# Substitutions in a minibinder against a short-chain dehydrogenase

Target, a short-chain dehydrogenase from a Gammaproteobacteria bacterium: MERILEVNLLAPFKVATSFRKQISMSDKKTLIMMSSDLGSVYQNTFGGLYSYRASKSGLNVVTKGMSNEWKDIIVVALAPGWCRTHLGGAEAEIDPVDSVEDQQKMFESLTASDSGKFLDRFGNDVPW

Starting minibinder: QLPLVISLKDDEKDLEKAKEIADKLFEKGYKINTIVIMSSIGQEELVKHFLKLSNIVVIDPTDN

Backbone model:
């Protein structure tokens, strides 16, 4: 059926639930699910990309669920921004290198109060 | 201490291999602070750039 749903939603969810032990062993006990602005229902003003949007919106749903069930682990959905990639196109303003660098800095700033949020690469709230 | 990024291309085979690799890293005493789970479809360039960073540990189960 839709390989996008298998790879972008189901597999990440299965990995997250199977890796709970490994996450709890990490120093910050933090799980980040790589999502997308395109998974935001609120920001979806143009439509299109139905399978990709559904996969990332669904990922947001399971990420929120895990954050509510796993009180000992910080669980966050991350939007890397509209990067200059195949999906984002040549007109996108964000260099993927810059997005990765911003994400690294943001990982260091996460605390327990961030659990259950949908955040951009700077740690700001993205609407669901 | 380093982020651990897990990059997925397949669901079941990737899961078991990724788990084995992660367990070996923790057994060897690697200092991991955060686990990031990402998939490649639609974000392949991000994965490529994470793979180039020496301060991030990336698991790509399709390689190992």
């Amino acid at each position: 059926m839709e390989r996008i749903l298998e790879v972008n939603l189901l597999a990440p969810f299965k990995v997250a639930t199977s890796f709970r032990k490994q996450i709890s062993m990490s120093d910050k006990k933090t799980l980040i699910m790589m999502s997308s602005d395109l998974g935001s229902v609120y920001q979806n003003t143009f439509g299109g990309l139905y399978s990709y949007r559904a996969s990332k919106s669904g990922l947001n749903v399971v990420t929120k669920g895990m954050s509510n069930e796993w009180k000992d682990i910080i669980v966050v959905a991350l939007a890397p921004g509209w990067c200059r990639t195949h999906l984002g196109g040549a007109e996108a303003e964000i260099d993927p290198v810059d997005s990765v660098e911003d994400q690294q800095k943001m990982f260091e700033s996460l605390t327990a109060s961030d659990s259950g949020k949908f955040l951009d690469r700077f740690g700001n709230d993205v609407p669901w | 201490q380093l982020p651990l990024v897990i990059s997925l291309k397949d669901d079941e085979k990737d899961l078991e291999k990724a788990k084995e690799i992660a367990d070996k890293l923790f057994e060897k005493g690697y200092k991991i602070n955060t686990i990031v789970i990402m998939s490649s479809i639609g974000q392949e360039e991000l994965v490529k750039h994470f793979l180039k960073l020496s301060n991030i540990v990336v698991i790509d189960p399709t390689d190992n």

At the starting site, the binder's second strand paired with the target strand running from Thr30 to Met34. Its first helix lay against target Val15, Phe19 and Gln22, and its second helix against target Pro96, Val97 and Val100. Every structure and binding outcome here was computed, with nothing measured.

Each variant was built on the best design so far, the current lead, and compared with it. Residues belong to the binder unless marked as the target's.

## Lys19 to Phe, Leu46 to Phe

For lysine 19 to phenylalanine with leucine 46 to phenylalanine, the model expected binding to hold. In the first helix, the new ring kept target Phe19 and added target Ser18. In the second, Phe46 extended beyond target Pro80 and Pro96 to target Cys83 and Val100. The extra packing brought no clear benefit, and the starting design remained the lead.

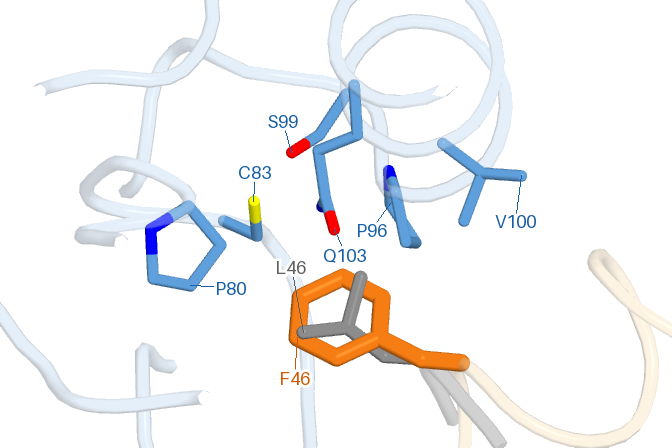
Leu46 to Phe near target Pro80, Cys83, Pro96 and Val100, with the old side chain gray, the new one orange and target residues blue. Dashes in these pictures mark polar contacts in a single prediction; the discussion ignores those that don't recur across predictions.

## Ile35 to Phe

With isoleucine 35 to phenylalanine, predicted affinity was higher than the current lead's. This second-strand position still touched target Gln22 and Ile23 and kept its backbone hydrogen bonds to target Thr30 and Ile32. Since its partners were unchanged, the ring may simply have filled the space better. Phe35 was carried forward.

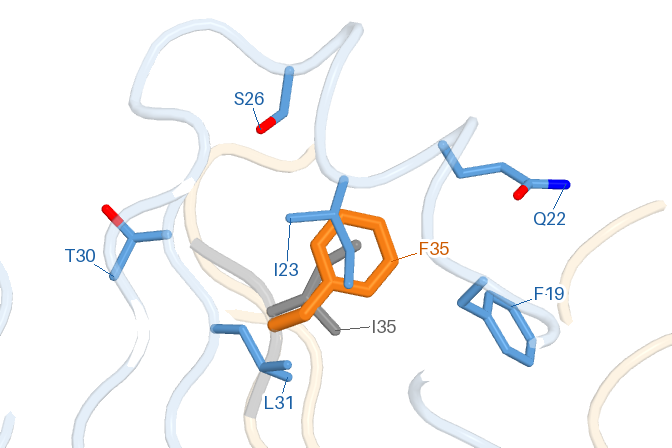
Ile35 to Phe near target Phe19, Gln22 and Ile23.

## Asp10 to Glu, Leu46 to Asn

I read aspartate 10 to glutamate with leucine 46 to asparagine as a predicted loss for binding. Loop position 10 gave up its salt bridge to target Arg3, and polar Asn46 lost leucine's packing against target Met34 and Pro80. Either could have been responsible, and neither was kept.

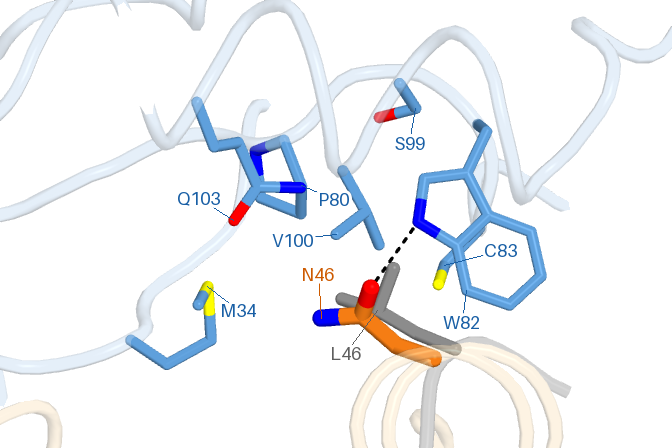
Leu46 to Asn near target Met34, Pro80 and Trp82.

## Pro61 to Ile

For proline 61 to isoleucine, the model expected binding to rise sharply. Proline had made no consistent target contact, whereas isoleucine reached from the third strand onto target Ala11, Pro12 and Val15. A branched hydrophobic residue probably suited both the strand and this nonpolar patch. Ile61 joined the lead.

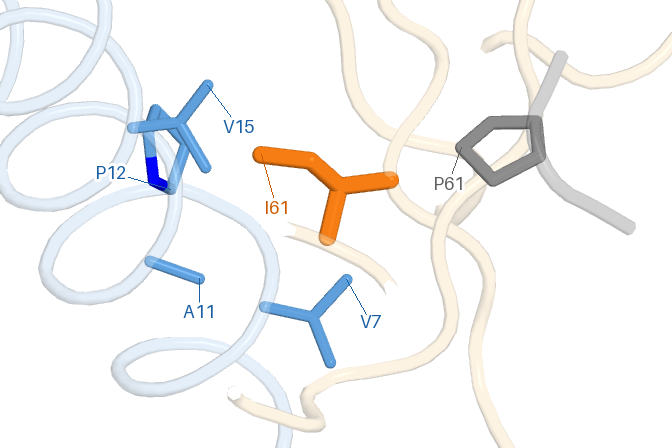
Pro61 to Ile near target Ala11, Pro12 and Val15, with the old binder laid onto the new pose.

## Ile37 to Arg

With isoleucine 37 to arginine, predicted affinity was far lower. From the paired strand, isoleucine had nestled among target Pro12, Val15, Ala16, Leu31 and Met33. The variant could not be placed reliably, plausibly because this hydrophobic pocket could not accommodate a long, charged side chain. Ile37 stayed.

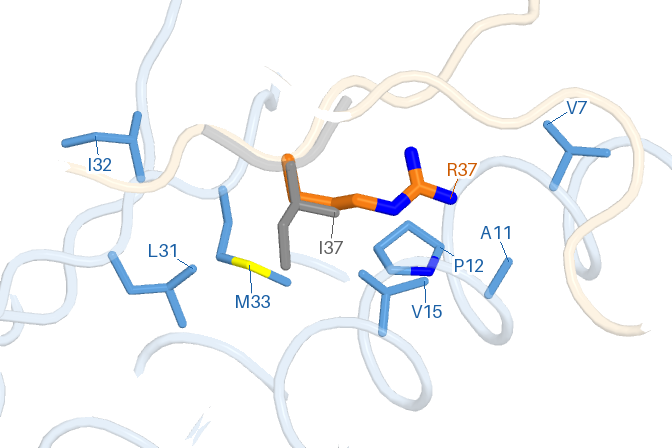
Ile37 to Arg near target Pro12, Val15, Leu31 and Met33.

## Ile32 to His, Asp63 to Trp

As I saw it, isoleucine 32 to histidine with aspartate 63 to tryptophan was a modelled loss. His32 touched target Lys28 but gave up packing against target Ser26 and a backbone hydrogen bond to target Asp27. Trp63 spread over target Arg3, Glu6 and Val7 at the cost of the salt bridge to that arginine. The new packing may not have repaid the lost bonds, and both loop substitutions were dropped.

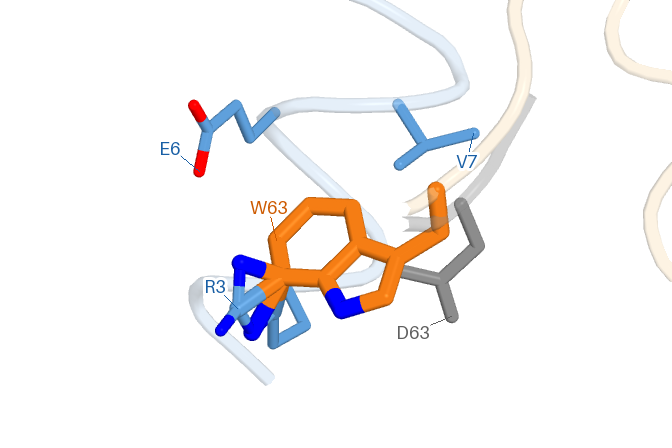
Asp63 to Trp near target Arg3, Glu6 and Val7.

## Ile56 to Ser

For isoleucine 56 to serine, the model expected binding to hold. This third-strand position went from resting on target Phe107 to grazing it. Leu46 and Phe50 gained contact with target Trp82, perhaps compensating. The lead was unchanged.

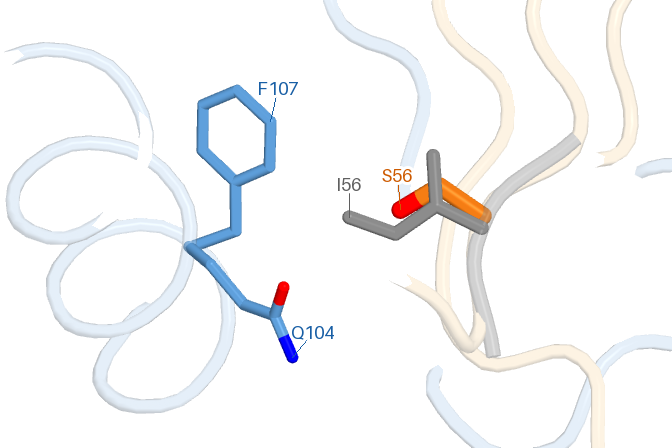
Ile56 to Ser near target Gln104 and Phe107.

## Asn33 to Tyr

With asparagine 33 to tyrosine, computed affinity was lower. Asparagine had lain against target Lys28, while tyrosine only brushed target Ser26 and Lys28. The ring may have fitted poorly in the loop entering the paired strand. Asn33 stayed.

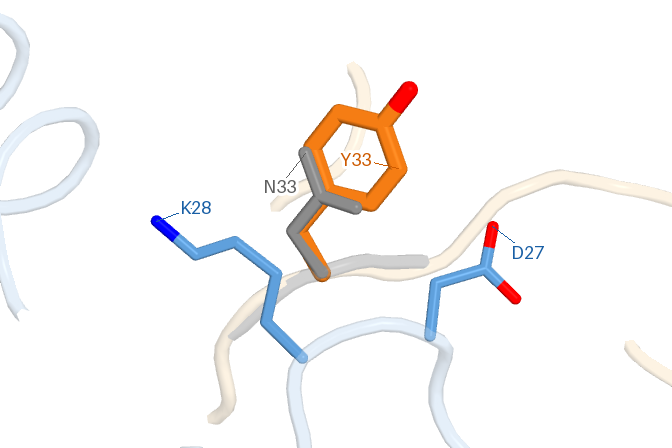
Asn33 to Tyr near target Asp27 and Lys28.

## Gly42 to Thr, Ile61 to Pro

I took glycine 42 to threonine with isoleucine 61 to proline as a large predicted loss. Where the loop glycine had made little contact, Thr42 hydrogen-bonded to target Asn8, but Ser39 lost its own bond there. Pro61 retained target Ala11, Pro12 and Val15, so the contacts explained little. Undoing the earlier gain at position 61 probably contributed. Neither was kept.

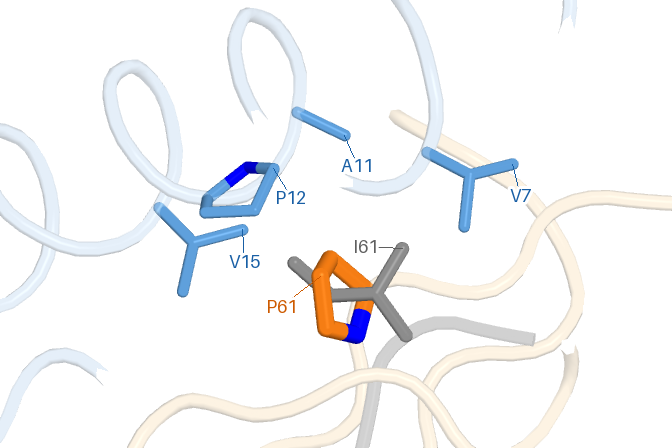
Ile61 to Pro near target Ala11, Pro12 and Val15.

## Lys19 to Tyr

For lysine 19 to tyrosine, the model expected binding to fall. Tyrosine kept target Phe19 and hydrogen-bonded to target Ser18, but lost target Gln22. Flexible lysine may have followed this helical surface better, although phenylalanine here had been neutral in a paired substitution. Lys19 stayed.

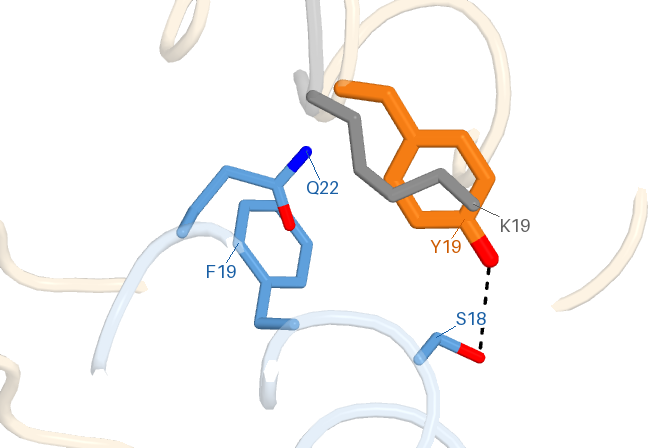
Lys19 to Tyr near target Ser18, Phe19 and Gln22.

## Ile32 to His, Ile37 to Leu

With isoleucine 32 to histidine and isoleucine 37 to leucine, predicted affinity was far lower. His32 again lost the backbone bond to target Asp27. Leu37 preserved the strand pairing and most of the pocket contacts but no longer reached target Leu31. A loosened loop and altered branching could both have mattered, and the pair was discarded.

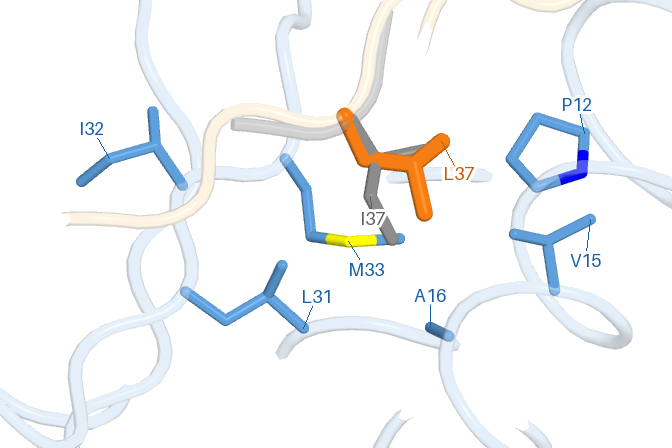
Ile37 to Leu near target Pro12, Val15, Leu31 and Met33.

## Asn33 to Glu, Phe35 to Ile

To my eye, asparagine 33 to glutamate with phenylalanine 35 to isoleucine was a computed loss. Glu33 added backbone hydrogen bonds with target Ser26 and Lys28. However, Phe35 had by then covered target Phe19, Gln22, Ile23 and Ser26, and of these isoleucine kept only Ile23. That fitted the earlier preference for the ring, though glutamate's share was unknown. The lead stood.

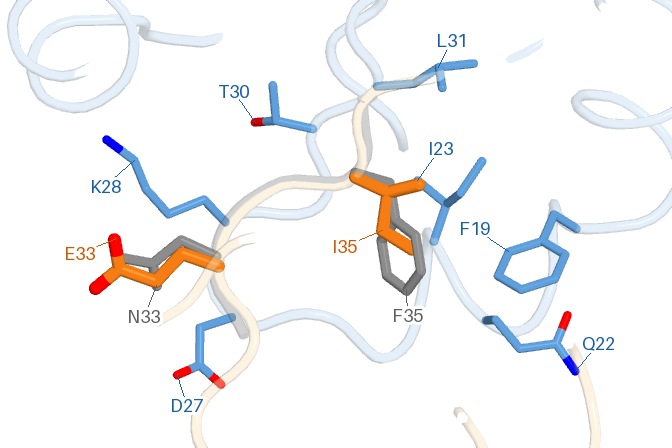
Phe35 to Ile and Asn33 to Glu near target Gln22, Ile23 and Lys28.

## Leu53 to Tyr, Ser54 to Gln

For leucine 53 to tyrosine with serine 54 to glutamine, the model expected binding to rise. Tyr53 kept leucine's partners, target Val100 and Gln104, while Gln54 lost a backbone hydrogen bond to the latter. Nearby, Asn55 gained a hydrogen bond to target Glu108, so the loop may have settled more favorably. Both were carried forward, with neither separately credited.

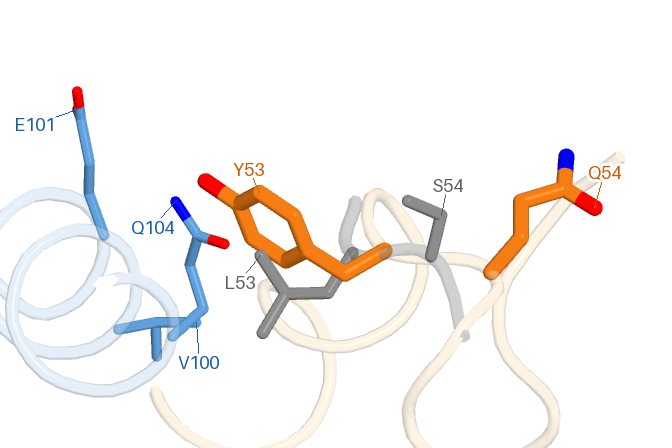
Leu53 to Tyr and Ser54 to Gln near target Val100, Glu101 and Gln104.

## Ile32 to Phe, Ile41 to Val

With isoleucine 32 to phenylalanine and isoleucine 41 to valine, modelled affinity was far lower. Val41 preserved its loop's contact with target Val7. Phe32 lost the packing against target Ser26 and the backbone bond to target Asp27, and Asn33 lost its bond to target Glu108. Position 32 seemed the likelier cause, though it was not isolated. Both were dropped.

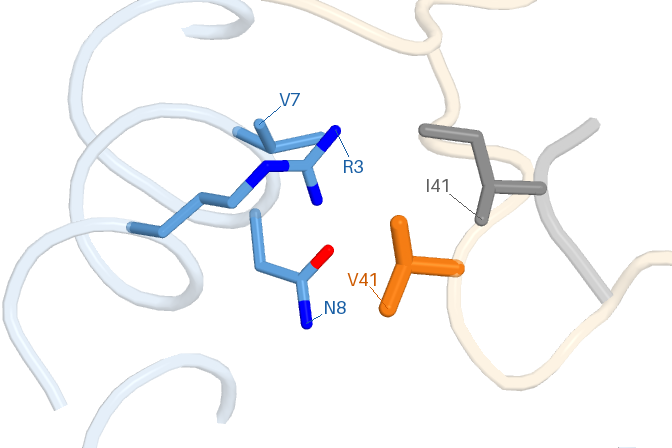
Ile41 to Val near target Arg3, Val7 and Asn8.

## Asn33 to Ile, Glu45 to Gln

I read asparagine 33 to isoleucine with glutamate 45 to glutamine as a large predicted loss. Asn33 had touched target Lys28 and hydrogen-bonded to target Thr30 and Glu108, while Glu45, in the second helix, had met target Thr85 and Pro96. No dependable arrangement emerged for the variant, so blaming the loss of asparagine's polar side chain remained a guess. The lead was retained.

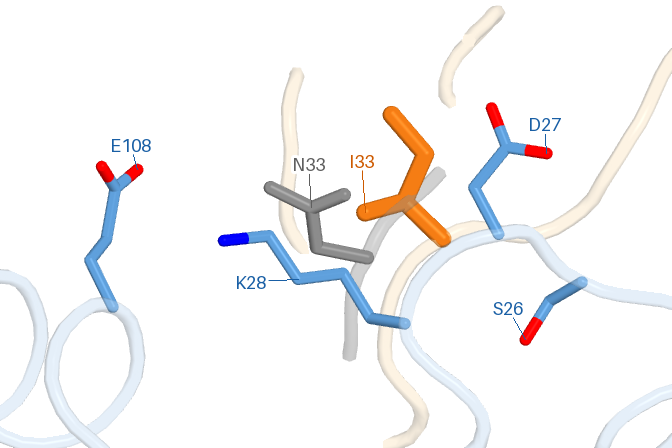
Asn33 to Ile near target Lys28 and Glu108.

## Gln43 to Met, Ile56 to Ala

For glutamine 43 to methionine with isoleucine 56 to alanine, the model expected binding to fall steeply. Loop position 43 left target Thr85, Ala56 lost packing against target Gln104 and Phe107, and Asn33 and Asn55 released target Glu108. Serine had been tolerated at position 56 in an earlier lead, so shortening alone was a doubtful explanation. Neither was kept.

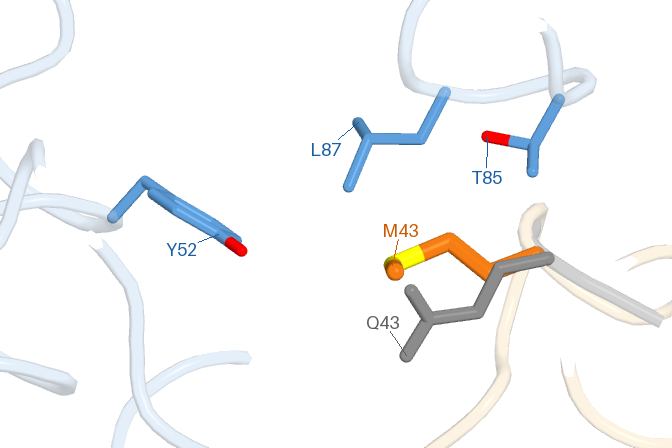
Gln43 to Met near target Tyr52, Thr85 and Leu87.

## Ala18 to Ser, Phe26 to Leu

With alanine 18 to serine and phenylalanine 26 to leucine, predicted affinity was higher. Both first-helix positions kept their partners: target Phe19 for position 18, and target Gln22, Met25 and Ser26 for position 26. Those contacts did not explain the gain, but Leu4, Ile6 and Leu8 picked up target packing, suggesting a small repositioning. Both substitutions were kept.

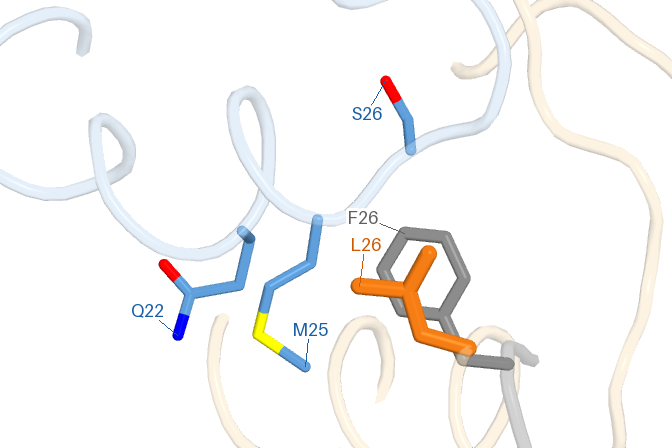
Phe26 to Leu near target Gln22, Met25 and Ser26.

## The final design and what the predictions favored

The best design overall was this last lead: QLPLVISLKDDEKDLEKSKEIADKLLEKGYKINTFVIMSSIGQEELVKHFLKYQNIVVIDITDN

It carried Ser18, Leu26, Phe35, Tyr53, Gln54 and Ile61. It was predicted to bind far better than the start, with a confidently modelled interface.

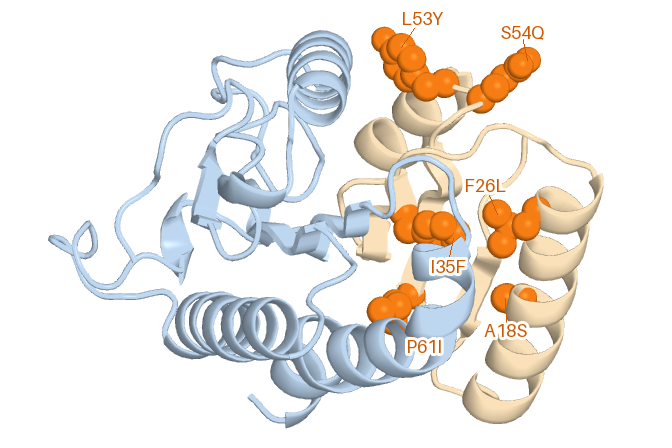
The final complex, with the target pale blue, the binder pale orange and side chains that differ from the start as orange spheres.

The predictions favored a binder strand paired with target Thr30 to Met34 and surrounded by fitted hydrophobic side chains. Single substitutions supported phenylalanine at 35 against target Gln22 and Ile23, isoleucine at 37 in the nonpolar pocket, and isoleucine at 61 on target Ala11, Pro12 and Val15. They also favored lysine at 19 and asparagine at 33 over tyrosine.

Paired substitutions gave less direct support for isoleucine at 32 beside the target's Ser26 and Asp27, a hydrophobic residue at 46, aspartate at 63 facing target Arg3, and hydrogen bonds to target Glu108. Tyr53 with Gln54, and Ser18 with Leu26, were supported only as pairs.

The predictions argued against arginine in the position 37 pocket, proline at 61, and rings at 32 or 33, where the loop entered the paired strand.